# Antibody replacements at the surface of GrlR

A methionine on a strand of the target lay between the antibody's two chains, contacted by both and paired with the heavy chain through its backbone. The target was GrlR, a negative regulator of type III secretion, from Microvirga mediterraneensis. All structures and binding outcomes described here were predicted by computer, and none was measured.

Target sequence: MEEGLYKVLFQTQLGQGTGVVTVREGRLTGGDSVMYYTGEYTIAQGGIDARLVADTHSVMPGIMSVLGLPKARLHLKGVAEGQSAHLSGTSPDHPGLSFEATLTRLAD

Starting antibody Fv: VH: EVQLQQSGPGLVKPSQTLSLTCAISGDSISNSTSAWNWIRQSPSRGLEWLGRTQLNTKWYNDYAVSVKSRITINPDTSKNQFSLQLNSVTPEDTAVYYCARIPLEKLPGYISFKGTVWGQGTMVTVSS VL: QAVVTQPASVSGSPGQSITISCTGTSSDVGRFYLVSWYQQHPGKAPKLIIYEVSKRPSGISYRFSGSKSGNTASLTISGLQAEDEANYYCSSFALYWSFGGGTKVTVL

Here is the predicted structure of the unmutated complex.
């Protein structure tokens, strides 16, 4: 998986969204209009394992993230290939959460 | 105007399966902006959400942890209904059961709650 | 385990104002973004009276108002009337739908 800035398209039971994330030196950082993400990843044999926290940076009354929580840990696994990755998993804070993400490289 | 009409037996013997149906008028079970829920109410536990079925690119079913091993909620698109099955009931499952519709406004990455519509309720007693 | 806590009962005299509190049980989930309130008379289904913290559905008296401060949401009933005697439930909608234990309102 090449390092750089990635577009993330994510989906849960509650809906879809998009954001951006940097993938560099085993670290993941990024965000969207309401939440930011911080975490770590490892890659072995084309497999990716990622662990991150999504937390609210801007409170917007009357709306909720498609994660269903204002702050959530995410444990994701998947396949990384060159300039793209697909991840799926759940949250230890909400084990019933079905989370999927597709990452597409935008820049260095 | 959306209306929910419940049907099903009011008496179930222990160890059997509780089955209820909720018929929808004024909306479609396949409406991707609606979530279809079952809730129950007893004097000892108050209002207790049991689970939900929802069409959002595919059918999602989510169940409360307390009943997850025993519950099934099924949409029936041909009849515009959804059902509740609760297996292996005990007297602790005695309650008034409600179906409920939650209309959700969906935004990129976010949702907004718009209110609720409830069925009339079905008193279910579990006893021998 | 309840996510939210309400007082068991509240009473007031006709014409007075009363307030019912709804408090999150954990600081991590204390941000109640999708809070709603329900009124329930004996033998009837719950009736939505407040959604999105402070919004009233069509047909709900403006005597009912909702607010939130920090980890606590509040329902206020002004100009208390005999028909307001009922049980009142707060709820938080997320991946799971959580209800408070209910508050019995008595009109003296």
């Amino acid at each position: 998986m090449e390092e750089g800035l990635y577009k993330v398209l994510f989906q849960t039971q509650l809906g879809q969204g998009t954001g951006v994330v940097t993938v560099r030196e085993g670290r993941l950082t990024g965000g969207d209009s309401v939440m930011y993400y911080t975490g770590e990843y490892t890659i072995a044999q084309g497999g990716i394992d990622a662990r991150l926290v999504a937390d609210t940076h801007s409170v917007m009354p009357g709306i909720m993230s498609v994660l269903g929580l204002p702050k959530a840990r995410l444990h994701l696994k998947g396949v990384a290939e060159g300039q793209s990755a697909h991840l799926s998993g759940t949250s230890p804070d909400h084990p019933g959460l079905s989370f999927e993400a597709t990452l597409t490289r935008l820049a260095d | 105007e959306v209306q929910l009409q419940q049907s099903g037996p009011g008496l179930v013997k222990p160890s059997q399966t509780l089955s209820l149906t909720c018929a929808i008028s004024g909306d479609s079970i396949s409406n991707s902006t609606s979530a279809w829920n079952w809730i129950r109410q007893s004097p000892s536990r108050g209002l207790e959400w049991l689970g939900r079925t929802q069409l959002n690119t595919k059918w999602y079913n989510d169940y409360a942890v307390s009943v997850k091993s025993r519950i099934t909620i099924n949409p029936d698109t041909s009849k515009n209904q959804f059902s509740l099955q609760l297996n292996s009931v005990t007297p602790e499952d005695t309650a008034v059961y409600y179906c409920a519709r939650i209309p959700l406004e969906k935004l990129p990455g976010y949702i907004s709650f718009k209110g609720t519509v409830w069925g009339q309720g079905t008193m279910v007693t579990v006893s021998s | 385990q309840a996510v939210v806590t309400q007082p068991a009962s509240v009473s007031g005299s006709p014409g007075q104002s009363i307030t019912i509190s709804c408090t999150g049980t954990s600081s991590d989930v204390g941000r109640f973004y999708l809070v709603s309130w329900y009124q329930q008379h004996p033998g009837k289904a719950p009736k939505l009276i407040i959604y999105e913290v402070s919004k009233r559905p069509s047909g709900i008296s403006y005597r009912f108002s909702g607010s939130k401060s920090g980890n606590t949401a509040s329902l206020t009933i002004s100009g208390l009337q005999a028909e307001d005697e009922a049980n009142y439930y707060c709820s938080s909608f997320a991946l799971y739908w959580s209800f408070g234990g209910g508050t019995k309102v008595t009109v003296l």

The prefixes H: and L: mark heavy- and light-chain residues, numbered sequentially along each chain. Target residues, such as that methionine, Met64, carry no prefix.

## 1. CDR-H3 and CDR-L1 together

The first design combined H:Gly109→Tyr, H:Tyr110→Leu, L:Tyr33→Met and L:Leu34→Ile and was predicted to impair binding severely relative to the start. No reliable pose emerged. Originally, H:Gly109 had made backbone hydrogen bonds with Gln16 and Val66, H:Tyr110 had bonded to Asp32 and lain against Ile63 through Ser65, and the light-chain pair had touched Val59 and Met64. A tyrosine may not fit where glycine approached so closely, but no single replacement could be blamed.

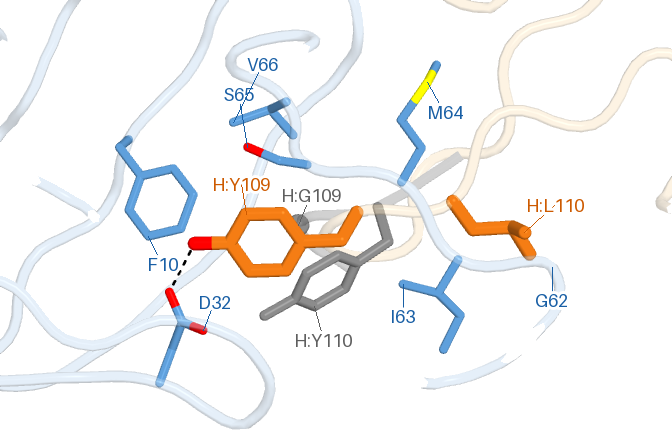
H:Gly109→Tyr and H:Tyr110→Leu near Asp32 and Gly62 through Val66, with old side chains gray, new ones orange and target residues blue. These views use one predicted model apiece and draw its polar contacts as dashes; only those that persist from model to model count as bonds in the text.

## 2. Glycine at L:94

L:Ala94→Gly, in CDR-L3, was predicted to boost binding greatly and became the running best. Alanine had rested on Gly68, whereas glycine only grazed Leu14 and Met64. Removing the methyl group may have let the loop settle more comfortably against the target.

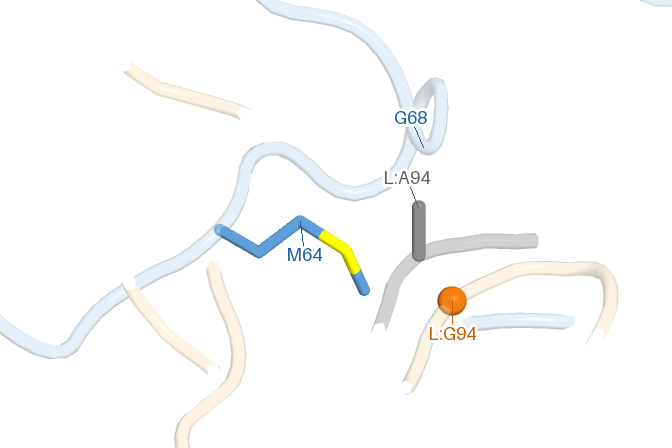
L:Ala94→Gly beside Met64 and Gly68.

## 3. Branched side chains at H:108 and L:30

With H:Pro108→Ile and L:Gly30→Leu, computed binding went down sharply. The CDR-H3 proline had brushed Gln16 and Gly17, and the CDR-L1 glycine had brushed Pro70. The new complex could not be placed with confidence, so its contacts offered no explanation.

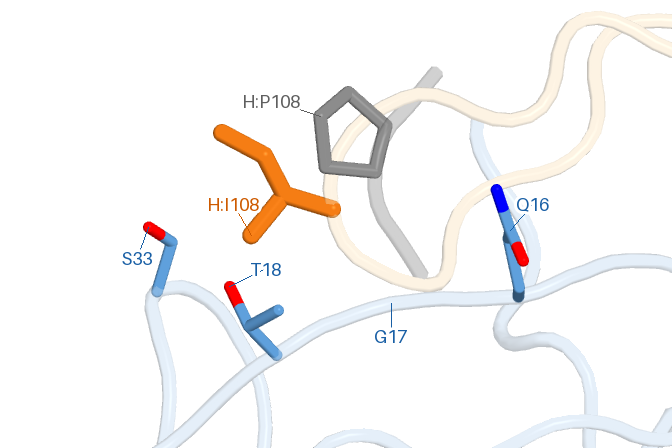
H:Pro108→Ile near Gln16, Gly17, Thr18 and Ser33.

## 4. Asparagine at H:54

H:Gln54→Asn, in CDR-H2, was predicted to be deleterious and was not kept. Glutamine had scarcely reached Gln13, while the shorter amide hydrogen-bonded to its backbone. The light chain gained packing on Gly62 through Met64, but L:Leu95 lost Leu97. These mixed changes did not clearly explain the decline.

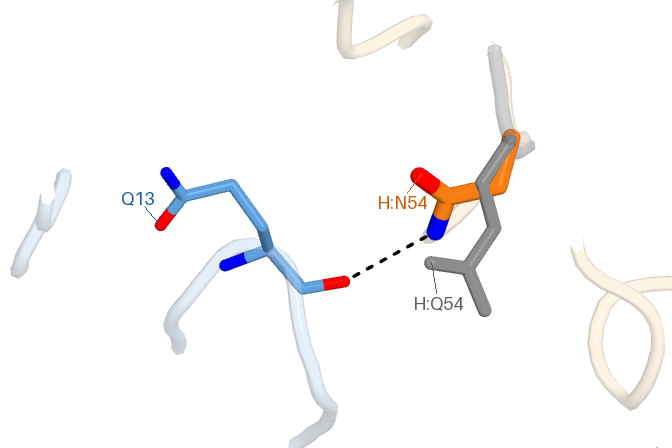
H:Gln54→Asn beside Gln13.

## 5. Isoleucine at H:108

On its own, H:Pro108→Ile was predicted to diminish binding greatly. Isoleucine packed against Gly17, but in CDR-H2 the H:Asn56 backbone lost its hydrogen bond to Gln11 and H:Tyr60 left Thr12. Proline restricts backbone rotation, so its value probably lay in shaping the loop more than in touching the target.

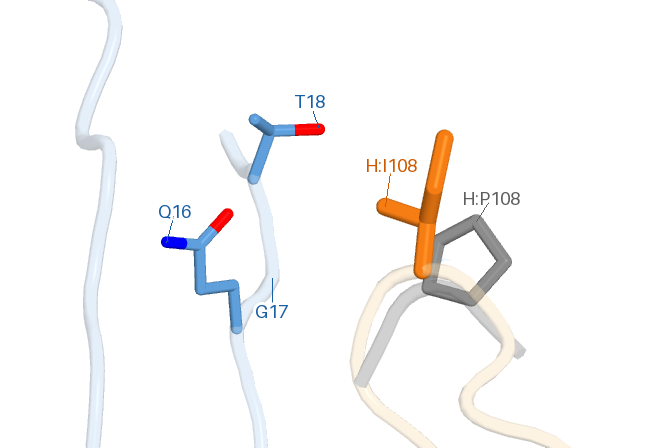
H:Pro108→Ile alongside Gln16, Gly17 and Thr18.

## 6. The heavy-chain loops and CDR-L3

The modelled interface improved with H:Ala35→Leu, H:Gln54→Asn, H:Lys114→Val and L:Tyr96→Leu, and all four entered the running best. H:Leu35 just reached Leu14, H:Asn54 again bonded to the Gln13 backbone, H:114 still had no steady contact, and L:96 gave up His94. Elsewhere, L:Arg31 formed a salt bridge with Asp55 and packing appeared at Ser98 and Gly62, while H:Tyr110 left Met64 and Ser65 and L:Leu95 left Gly96. No one replacement could be credited, and H:Asn54, unfavorable alone, may have been either helped or outweighed by the others.

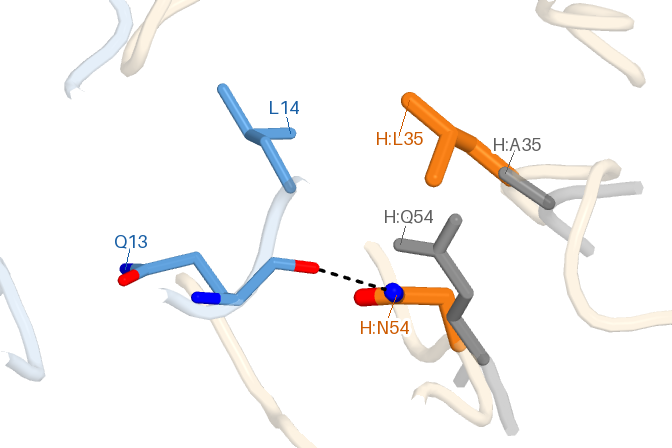
H:Gln54→Asn and H:Ala35→Leu near Gln13 and Leu14.

## 7. Aliphatic side chains in both chains

Combining H:Tyr60→Val, H:Pro108→Leu, L:Phe32→Met and L:Leu34→Val was predicted to be strongly deleterious. In CDR-H2, H:Tyr60 had bonded to Gln11 and covered Thr12, Gln13 and Ser98, of which valine kept only Gln13. H:Leu108 met Gly17, L:Val34 lost Gly62, and L:32 stayed out of steady contact. The H:Asn56 bonds to Gln11 and Gln16 and the H:Lys58 salt bridge with Glu100 also disappeared. Losing the ring and losing the proline were both plausible causes.

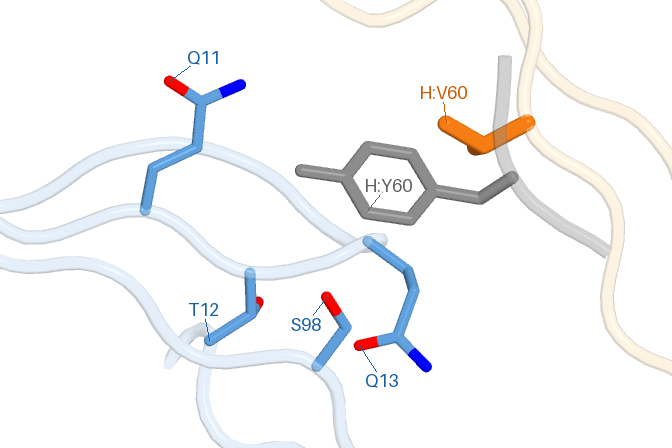
H:Tyr60→Val near Gln11, Thr12, Gln13 and Ser98.

## 8. Arginine at H:58

H:Lys58→Arg was predicted to be neutral, and lysine stayed. Arginine preserved the salt bridge from CDR-H2 to Glu100 and added a hydrogen bond to Ser98. Either positive side chain seemed to suit, with the extra bond perhaps only replacing one to water.

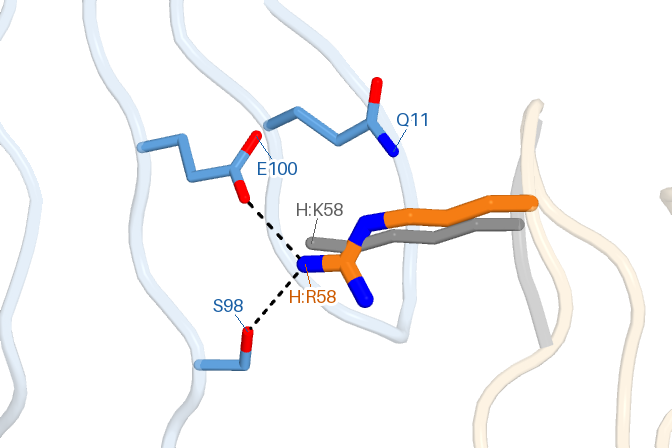
H:Lys58→Arg with Gln11, Ser98 and Glu100.

## 9. Phenylalanine at H:60

Computed binding was essentially unchanged by H:Tyr60→Phe, so the running best kept tyrosine. The ring still lay against Gln13 and Ser98, although the Gln11 hydrogen bond and Thr12 contact were gone. The links from H:Asn56 to Gln16 and from H:Lys58 to Glu100 also lapsed, suggesting that they, like the hydroxyl, were dispensable.

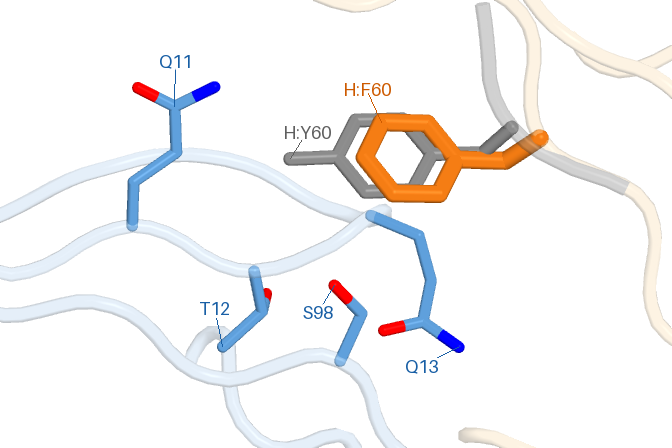
H:Tyr60→Phe near Gln11, Thr12, Gln13 and Ser98.

## 10. CDR-H2, CDR-H3 and CDR-L3 together

The modelled interface deteriorated severely with H:Asn56→Gly, H:Gly109→Lys, L:Gly94→Ala and L:Leu95→Arg, and no dependable pose was found. H:Asn56, H:Gly109 and L:Leu95 had all hydrogen-bonded to the target's backbone, and the leucine had also nestled against Leu69 and Leu97. Long charged side chains probably suited these close or greasy spots poorly, although the design also removed the H:56 amide and reversed the favorable replacement at L:94.

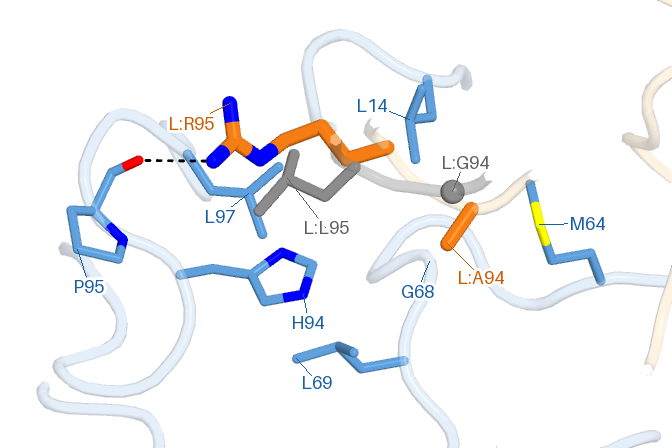
L:Leu95→Arg and L:Gly94→Ala among Leu14, Met64, Gly68, Leu69 and Leu97.

## 11. H:52, H:111 and CDR-L1

H:Arg52→His, H:Ile111→Val, L:Tyr33→Trp and L:Leu34→Pro were together predicted to impair binding greatly. Valine retained the isoleucine's contacts with Leu14 and Met64, and proline still met Gly62 and Met64. Tryptophan, however, lost Val59, and histidine lost the arginine's faint contact with Gln13 and Leu14. H:Asn56 traded its Gln11 and Gln16 bonds for the Gln13 backbone, the Glu100 salt bridge broke, and contacts formed at Leu14 and His94. This suggested a shifted CDR-H2, without isolating the cause.

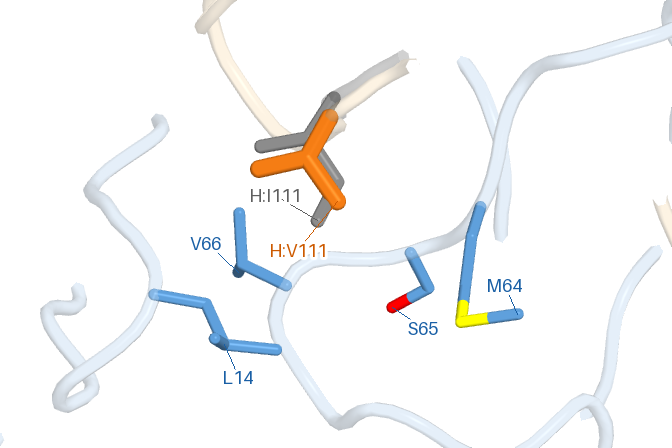
H:Ile111→Val beside Leu14, Met64, Ser65 and Val66.

## 12. Larger side chains at H:107 and L:30

Computed binding went up with H:Leu107→Phe and L:Gly30→Leu, which both joined the running best. Phenylalanine only skimmed Gln16, as leucine had, and L:30 made no steady contact in either form. Nearby, L:Phe32 gained packing against Thr56 and Val59 while L:Arg31 lost Asp55. The benefit may therefore have been indirect, through a repositioned CDR-L1.

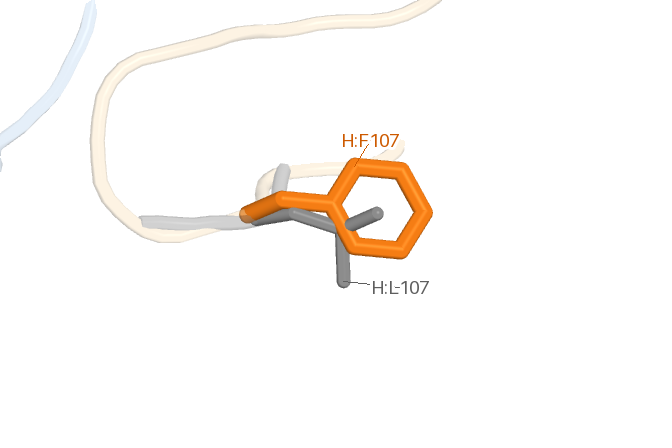
H:Leu107→Phe, with no target residue near enough to be drawn.

## 13. Leucine at H:60

H:Tyr60→Leu was predicted to diminish binding sharply. Like phenylalanine, leucine kept Gln13 and Ser98 while the neighboring links to Gln16 and Glu100 were lost. This time the H:Asn56 backbone bond to Gln11 went as well. A flat aromatic ring may support this loop in a way that a branched side chain cannot.

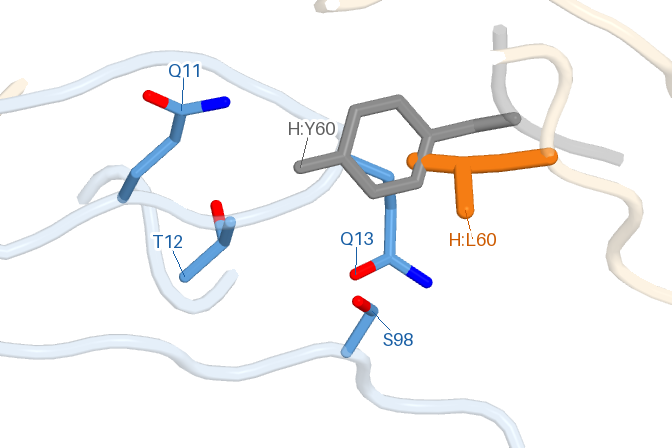
H:Tyr60→Leu near Gln11, Thr12, Gln13 and Ser98.

## 14. Leucine at H:56 and glutamate at L:93

The pair H:Asn56→Leu and L:Phe93→Glu was predicted to impair binding. Leucine rested on Gly15 in place of the asparagine's bonds to Gln11, Thr12 and Gln16. H:Thr57 and H:Tyr60 also lost their Gln11 bonds, and H:Lys58 its salt bridge. L:93 grazed Met64 both before and after. The disrupted polar network was a likely cause, though the new charge could have contributed.

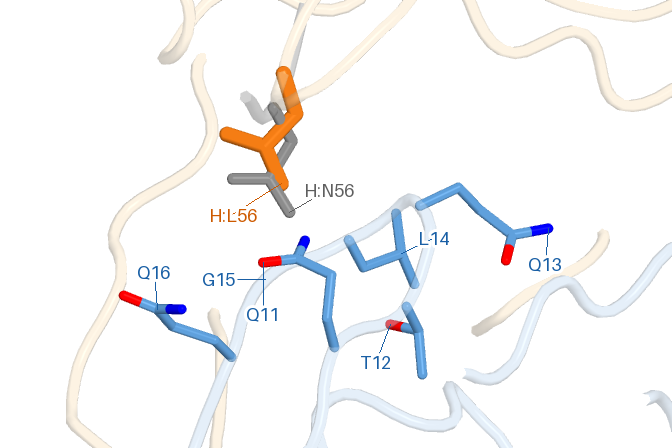
H:Asn56→Leu along Gln11 through Gln16.

## 15. Smaller side chains at H:35 and H:52

H:Leu35→Ala with H:Arg52→Asn sent computed binding far down and left the pose uncertain. The old side chains had made only marginal contact around Gln13 and Leu14. Because earlier designs had docked with alanine at H:35, the arginine may have had a structural role, but it was never replaced alone.

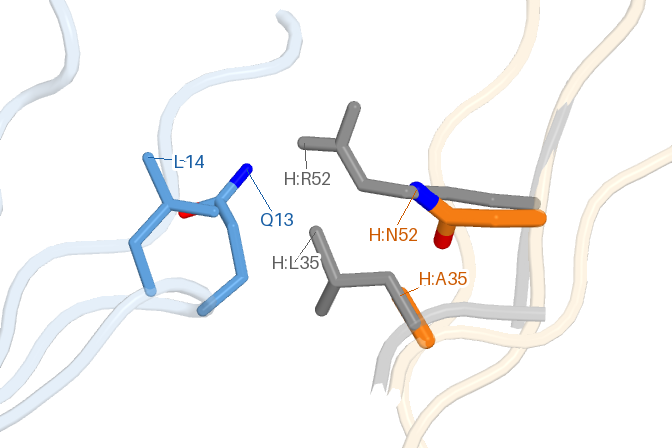
H:Arg52→Asn and H:Leu35→Ala near Gln13 and Leu14, with the variant laid onto the earlier design's pose.

## 16. Serine at H:57 and leucine at L:94

The modelled interface deteriorated greatly with H:Thr57→Ser and L:Gly94→Leu. Serine bonded to Gln16, abandoning the threonine's bond and packing at Gln11. L:Leu94 hardly touched Gly68, and neighboring L:Leu95 lost Gly68 and Leu69, including its backbone bond, while gaining Leu14 and His94. Bulk at L:94 may have displaced the loop, consistent with the earlier preference for glycine over alanine, though the serine's share was unknown.

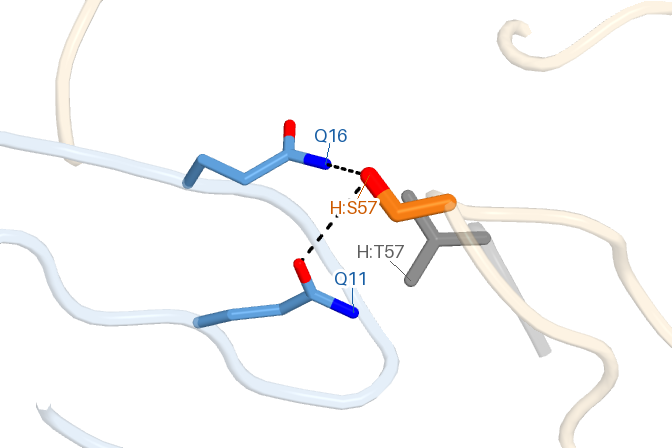
H:Thr57→Ser with Gln11 and Gln16.

## The resulting interface

Design 12 was the overall best and was predicted to bind far better than the start. It carried H:Ala35→Leu, H:Gln54→Asn, H:Leu107→Phe, H:Lys114→Val, L:Gly30→Leu, L:Ala94→Gly and L:Tyr96→Leu.

Final sequences: VH: EVQLQQSGPGLVKPSQTLSLTCAISGDSISNSTSLWNWIRQSPSRGLEWLGRTNLNTKWYNDYAVSVKSRITINPDTSKNQFSLQLNSVTPEDTAVYYCARIPLEKFPGYISFVGTVWGQGTMVTVSS VL: QAVVTQPASVSGSPGQSITISCTGTSSDVLRFYLVSWYQQHPGKAPKLIIYEVSKRPSGISYRFSGSKSGNTASLTISGLQAEDEANYYCSSFGLLWSFGGGTKVTVL

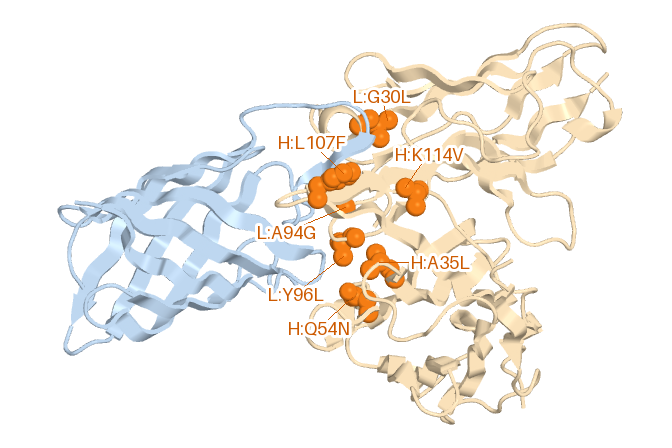
The whole final complex, with the target pale blue, the binder pale orange and side chains that differ from the start as orange spheres.

Along Gln11 to Gln16, the predictions favored a polar CDR-H2, with asparagine at H:56 and threonine at H:57, backed by an aromatic ring at H:60. Either lysine or arginine at H:58 served opposite Glu100. Around Leu14 and Met64, the favored designs kept proline at H:108, backbone pairing through H:Gly109 and H:Ile111, and hydrophobic packing from H:Tyr110, H:Ile111 and CDR-L1. At Gly68 and Leu69, they had glycine at L:94 beside leucine at L:95.

Single replacements argued most strongly against a branched side chain in place of the H:60 ring or the H:108 proline, and against even a methyl group at L:94. Combined replacements argued, less specifically, against enlarging H:Gly109, charging L:95 or removing H:Arg52. An added hydrogen bond did not by itself raise computed binding, and the predictions appeared to favor loops that held their backbone bonds to GrlR in place.